# Mutating a nanobody against a Halobellus winged helix-turn-helix regulator

The starting design was a 118-residue nanobody that sat on its target, a winged helix-turn-helix transcriptional regulator from Halobellus, mainly through CDR2. All structures and binding effects described here were computed, and however reasonable they look, none was measured.

Target sequence: MNILLGNRTHVIERIENEVEMLERHLRVLRLVIRNEPIGIVQLADELSIPDHKVRYSLRVLEEEGLIEPTDRGATTTDDLRTYLNGANDRIDGLRERVGALAIGGGSGDRDNAATADTRASEP

Starting design: QVQLVQSGGGLVQAGGSLRLSCAASVRLFSLSIIGWYRQAPGKQRELVADIDTRGWRGYADSGKGRFTISRDNAKNTVYLQMNRLKPEDTAVYYCHASDEDGGVILAWGQGTQVTVSS

A model of the two together, with the target as the first chain:
């Protein structure tokens, strides 16, 4: 299968798109945490994105149980602290997994470059 | 034919309150962002407030803290409560229904005059 060599929708590109959406959702969430209650117009303005993208992120965050609508805008729920602790750990794990995907992305060979510098100092 | 019917509005002294209503057809109410734009003489039409089907609300800065938008699912009606009105709130207020995915305006109400005397 030639997904990475094909002409469309590379696997890496799909992952990049999902990360971009996650980034937007978390930026919305951080603004709600900081400024609650906050409405769509202010969120869109702060993020410099269209209102409909803000509405989509609010829907995702609501489905996760993290925020809820009020008369004055979005507010966080009581479940937020527990979710954020778990989410940060999972994001850290993803960072490590993604970092290991390089070509030859084998185990602890990364520091061999520094060790090779030491060895290569022999004329 | 008429998909959005507005009521409320009128003349009020500064500091007073008004509630605008926008009754929508069952289809528009269940699928749309509903809210108000306003247009003062010599100015461009500007967003005032809107609310979508899940209850997420947007408020323009001009009425922030004074205006509250809500929806009544039993009556297929959206309300704009406007408190502490100022002369600069004087305008024709137009209810609108918009597509949630792209924000395209699907319908306008007939307009209602709000006049705030000093």

Numbering is sequential along each chain, not by an antibody scheme, and residues are the nanobody's unless marked as the target's. Asp50, Asp52 and Ile33 gathered around target Arg55, on a helix. Trp56 lay between helix and strand residues, while Arg57 and Tyr59 followed the loop around target Asp71. Each mutant was built from, and compared with, the best design so far, called the working design.

## D50W/D101N

Asp50 had formed a salt bridge with target Arg55, and Asp101 in CDR3 had grazed target His52. Changing them to tryptophan and asparagine is expected to hurt binding badly. The mutant had no reliable pose, plausibly because a bulky neutral ring replaced one of the arginine's charge partners.

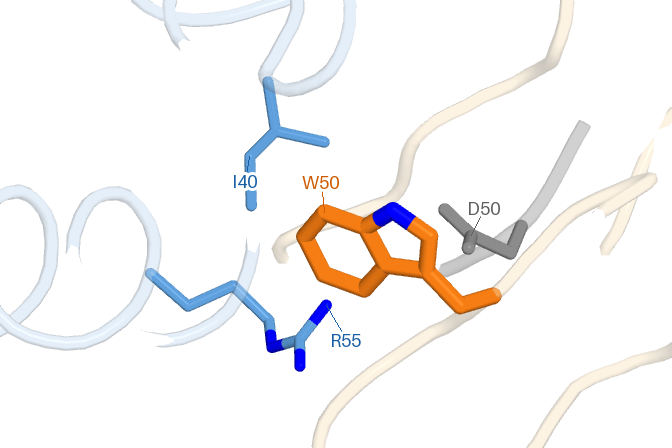
D50W beside target Ile40 and Arg55, with the old side chain gray, the new one orange and target residues blue. Dashes in these pictures mark polar contacts in a single prediction; the text goes by what most predictions agree on, which may be fewer bonds.

## I33V/R57T

Valine shortened Ile33 in CDR1, which had rested on target Arg55. Threonine replaced Arg57, which had hydrogen-bonded to the backbones of target Ile40 and Thr70 and paired with target Asp71. The combination is expected to hurt greatly. No convincing complex emerged, and the shorter side chains may have left both patches poorly covered.

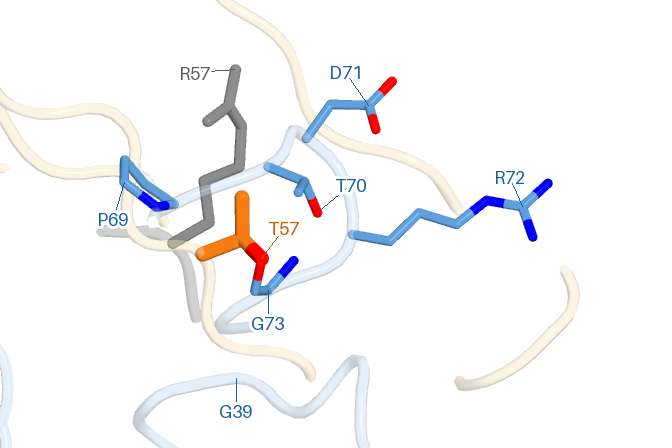
R57T near target Gly39 and the stretch from Pro69 to Gly73.

## D50R/R57A/Y59R

This mutant altered both Asp50 and Arg57, the salt-bridge partners of target Arg55 and Asp71, along with Tyr59, which had leaned on target Arg72. Binding is expected to be severely hurt. The nanobody could not be placed with confidence; putting new arginines opposite the target's own probably caused repulsion.

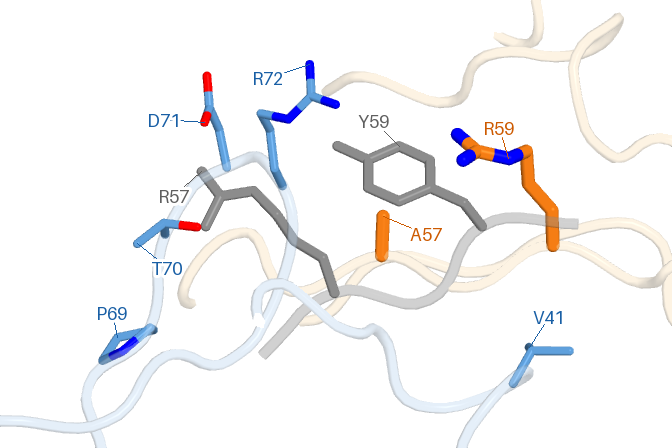
R57A and Y59R with target Val41, Thr70, Asp71 and Arg72.

## R54L/R57T

Arg54, which had lain against target Arg59 and paired with target Glu62, became leucine, while Arg57 beside target Asp71 became threonine. These mutations are expected to hurt substantially. The pose was uncertain, perhaps because two acidic target residues lost their partners at once.

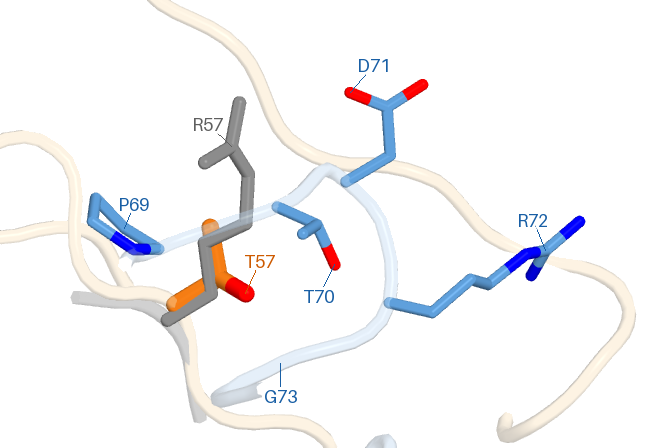
R57T laid onto the working design's pose, beside target Pro69 to Gly73.

## R57L/Y59W

Leucine and tryptophan replaced Arg57 and Tyr59, which had held the target's Thr70 to Arg72 loop. The pair is expected to make little difference, and the working design was kept.

Leu57 retained the backbone hydrogen bond to target Ile40 and lay against target Asp71 and Arg72. Trp59 covered target Gly39, Arg72 and Gly73, while framework Thr68 lost touch with target Asp71. The salt bridge at position 57 thus seemed dispensable here, possibly offset by the new packing.

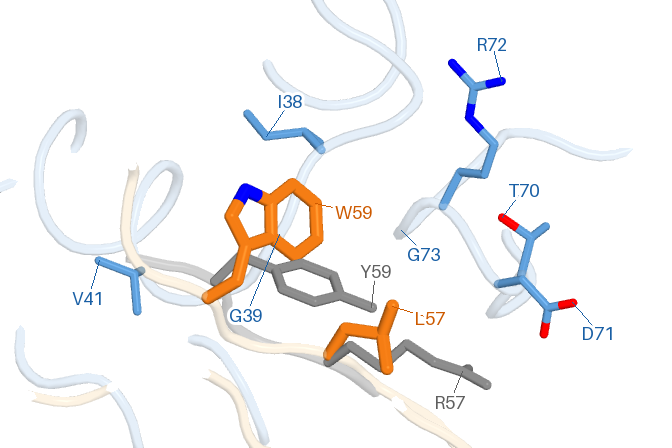
R57L and Y59W among target Gly39, Asp71, Arg72 and Gly73.

## F29D/R57T/V104K

Charges were introduced at Phe29 in CDR1 and Val104 in CDR3, neither in steady contact, and threonine replaced Arg57 on the target loop. The set is expected to hurt a great deal, and it gave no dependable pose. Every mutant with Thr57 had now fared poorly, suggesting that a short, branched side chain fitted badly, although it was never tested alone.

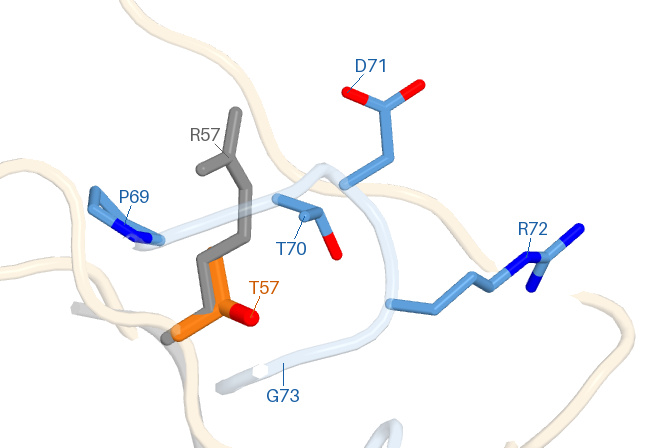
R57T overlaid on the working design's pose, near target Thr70, Asp71 and Arg72.

## I33D/D52E

Ile33 and Asp52, here changed to aspartate and glutamate, had both pressed against target Arg55, Asp52 also through a salt bridge. Despite the added negative charge, this is expected to hurt sharply. No pose was well defined. The arginine may need nonpolar cover and a precisely placed acid more than extra charge.

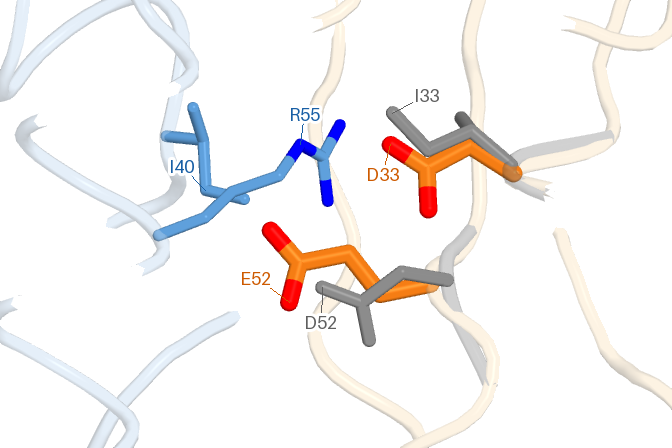
D52E and I33D set onto the working design's pose, with target Ile40 and Arg55.

## D50N/D52A/R54Y

Asp50 and Asp52 had paired with target Arg55, and Arg54 with target Glu62. Making all three neutral is expected to hurt heavily. The complex was unresolved, probably reflecting the lost charge pairing along the helix: asparagine keeps aspartate's shape but cannot form a salt bridge.

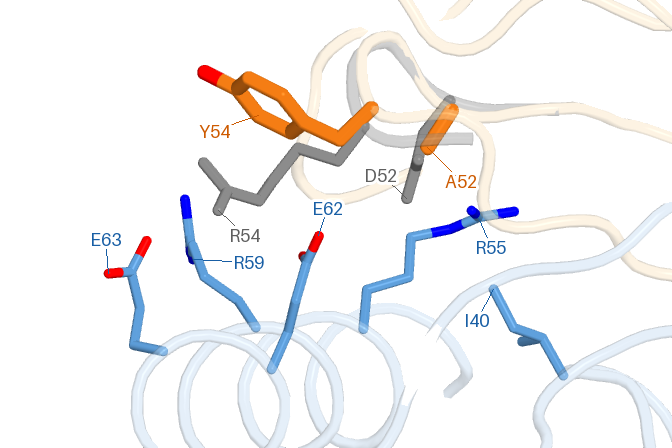
R54Y and D52A laid onto the working design's pose, near target Arg55, Arg59 and Glu62.

## T53D/E100L/G102T

Thr53 in CDR2 became aspartate, while Glu100 and Gly102 in CDR3 became leucine and threonine. Glu100 had brushed target His52, and the other two had no lasting contact. Together the mutations are expected to help, and this became the working design.

Asp53 formed a salt bridge with target Arg59. Leu100 lightly touched target His52 and Arg59, and Thr102 just reached the same histidine. The new charge pair was a likely contributor, though its share could not be separated.

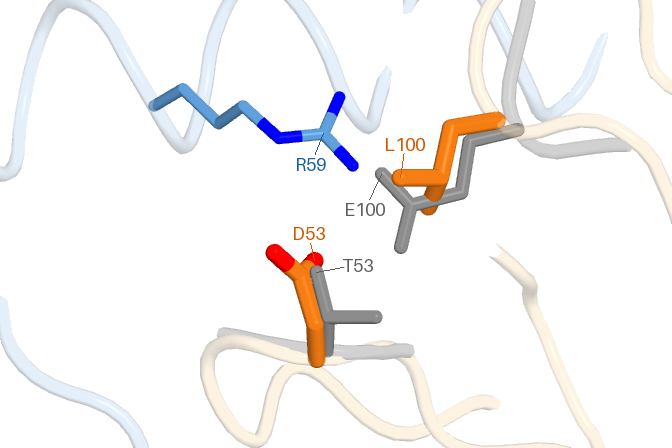
E100L and T53D beside target Arg59.

## I33V/R57Y

Valine replaced Ile33 against target Arg55, and tyrosine replaced Arg57, which still contacted target Ile40, Thr70 and Asp71. The change is expected to hurt markedly. With no trustworthy pose, the cause could have been thinner packing at position 33, an awkward rigid ring at 57, or both.

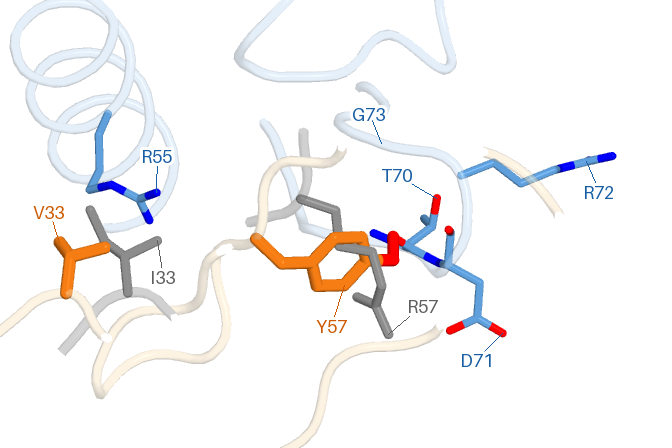
R57Y and I33V with target Arg55 and Thr70 to Gly73.

## G55N/G58A

Two CDR2 glycines gained side chains. Gly55 had skimmed target Pro69 and Thr70, and Gly58 target Ile40 and Val41. Asparagine and alanine at these positions are expected to help, and both were carried into the working design.

Ala58 settled against target Ile40, Asn55 only grazed target Pro69, and Leu100 now rested on target Arg59. Asp50 no longer sat close to the like-charged target Asp51, although Arg57 lost its hydrogen bonds to the target backbone. Better packing and less repulsion may have outweighed that loss.

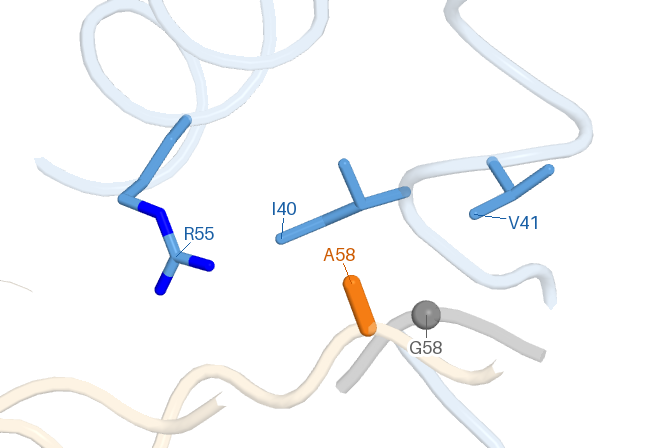
G58A next to target Ile40, Val41 and Arg55.

## W56F/D101W

Phenylalanine replaced Trp56, which had nestled among target Leu58, Glu62, Ile67, Glu68, Pro69 and Ala74 and hydrogen-bonded to that Glu62. Tryptophan replaced Asp101, at the fringe of target His52 and Tyr56. The exchange is expected to hurt considerably.

Phe56 kept most of the packing but lost target Glu68 and the bond to target Glu62. Trp101 met target Tyr56 and Arg59, while Asp52 and Leu100 lost contacts with the target's arginines. Phenylalanine's smaller ring and missing NH may have been responsible, as may crowding by Trp101.

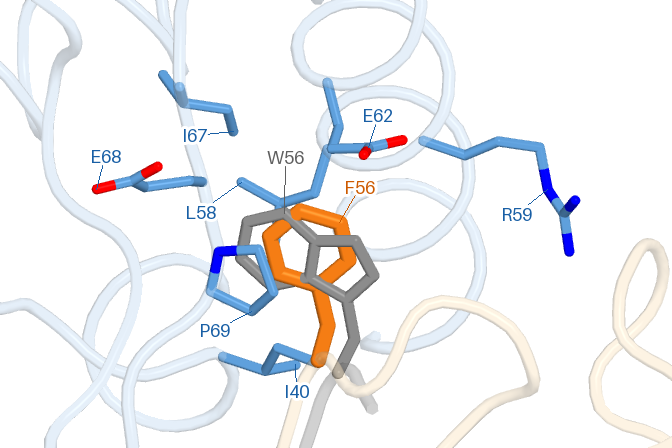
W56F among target Leu58, Glu62, Ile67, Glu68 and Pro69.

## I33L/D50L

Leucine took the place of both Ile33 and Asp50, a packing partner and a charge partner of target Arg55. This is expected to hurt binding severely. No credible pose remained, consistent with the other Asp50 replacements and with a likely need for an acid there.

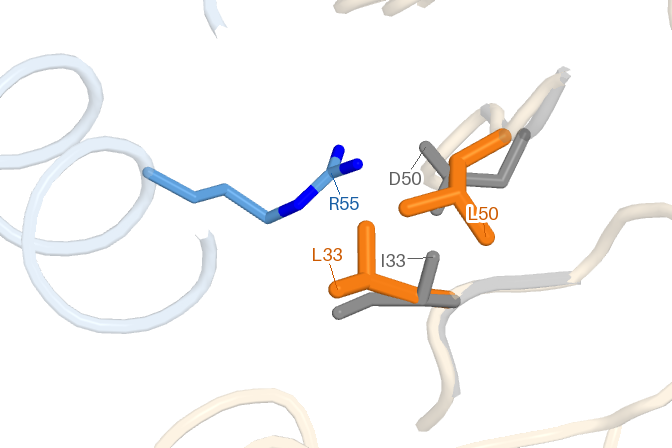
D50L and I33L superposed on the working design's pose at target Arg55.

## N55Y/G103Y

Asn55 and Gly103 in CDR3 had made only glancing contact with target Pro69 and His52, respectively. Tyrosines at both are expected neither to help nor to hurt appreciably, so they were not kept.

Tyr55 remained marginal, and Tyr103 lay against target His52, but Arg54 and Leu100 lost their packing against target Arg59. The gain and losses may have cancelled.

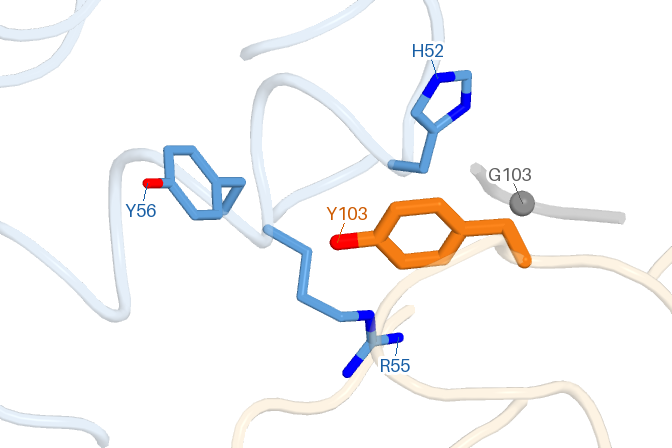
G103Y with target His52, Arg55 and Tyr56.

## D52G/R57K/G103S

By now Asp52 paired with both target Arg55 and Arg59, Arg57 paired with target Asp71, and Gly103 brushed target His52. Substituting glycine, lysine and serine is expected to hurt greatly. The nanobody found no clear placement. Since lysine preserved the charge at 57, losing Asp52 was a plausible, though unisolated, cause.

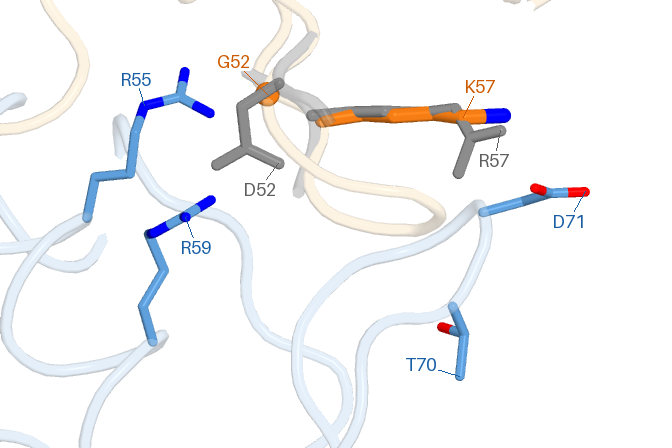
R57K and D52G laid onto the working design's pose, with target Arg55, Arg59, Thr70 and Asp71.

## D52I/Y59V

Isoleucine replaced Asp52 at target Arg55 and Arg59, and valine replaced Tyr59, now only lightly touching target Val41 and Asp71. Binding is expected to be badly hurt. The pose was unreliable, perhaps because a hydrocarbon side chain could not balance either arginine.

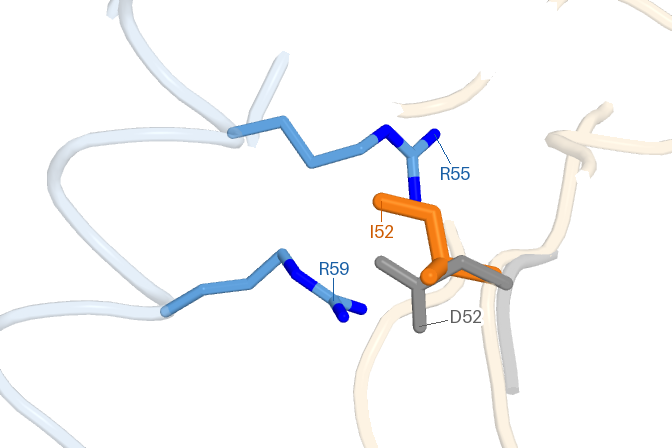
D52I overlaid on the working design's pose, beside target Arg55 and Arg59.

## R54Y/L100F/D101S

Arg54 and Leu100 had both lain against target Arg59, Arg54 also pairing with target Glu62, while Asp101 had skimmed target His52 and Tyr56. Tyrosine, phenylalanine and serine in their places are expected to hurt substantially.

Tyr54 stayed on target Arg59 and hydrogen-bonded to target Glu63. Phe100 spread over target Arg55, Tyr56 and Arg59, and Ser101 grazed target His52. The added packing apparently did not repay the loss of a salt bridge and of an acid near this basic helix.

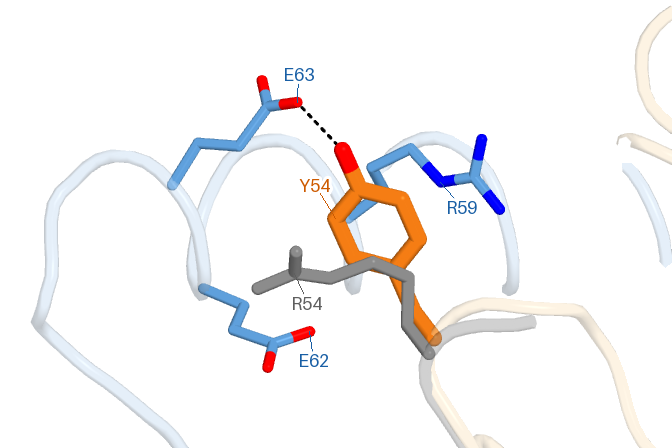
R54Y near target Arg59, Glu62 and Glu63.

## T53D/G55N/G58A/E100L/G102T

The best design overall carried these five mutations. It was predicted to bind far better than the start, with moderate confidence in its interface, which included a backbone hydrogen bond between Thr102 and target His52.

Final design: QVQLVQSGGGLVQAGGSLRLSCAASVRLFSLSIIGWYRQAPGKQRELVADIDDRNWRAYADSGKGRFTISRDNAKNTVYLQMNRLKPEDTAVYYCHASDLDTGVILAWGQGTQVTVSS

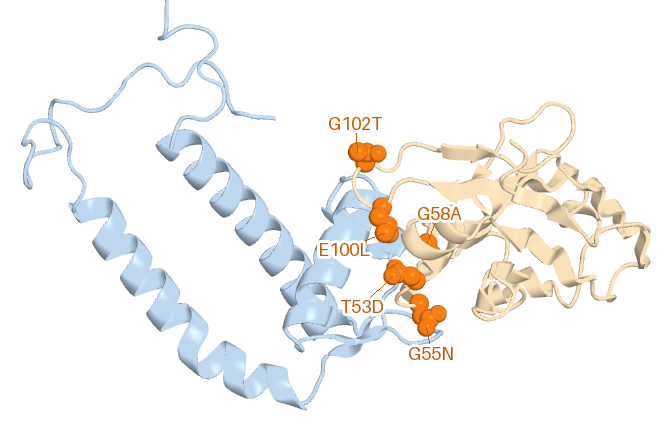
The whole final complex, with the target pale blue, the nanobody pale orange and the side chains that differ from the start as orange spheres.

## What the target wants from a binder

The predictions favored an acidic CDR2 facing target Arg55 and Arg59: aspartates at 50, 52 and 53, with nonpolar Ile33 and Leu100 lying against those arginines. They also favored arginine at 54 to pair with target Glu62, and tryptophan at 56 to bond to the same glutamate while covering target Leu58, Ile67, Pro69 and Ala74. A small alanine at 58 appeared to suit target Ile40. Because mutations always came in groups, each of these preferences is an inference.

The edges allowed more choice: Leu57 with Trp59 matched the original pair, and tyrosines at 55 and 103 were tolerated together. The predictions went against mutants that removed or lengthened the acids at 50 and 52, replaced Ile33 or Arg54, shrank Trp56 or put threonine at 57. Extra aromatic packing from CDR3 did not make up for giving away CDR2's polar contacts with target Glu62.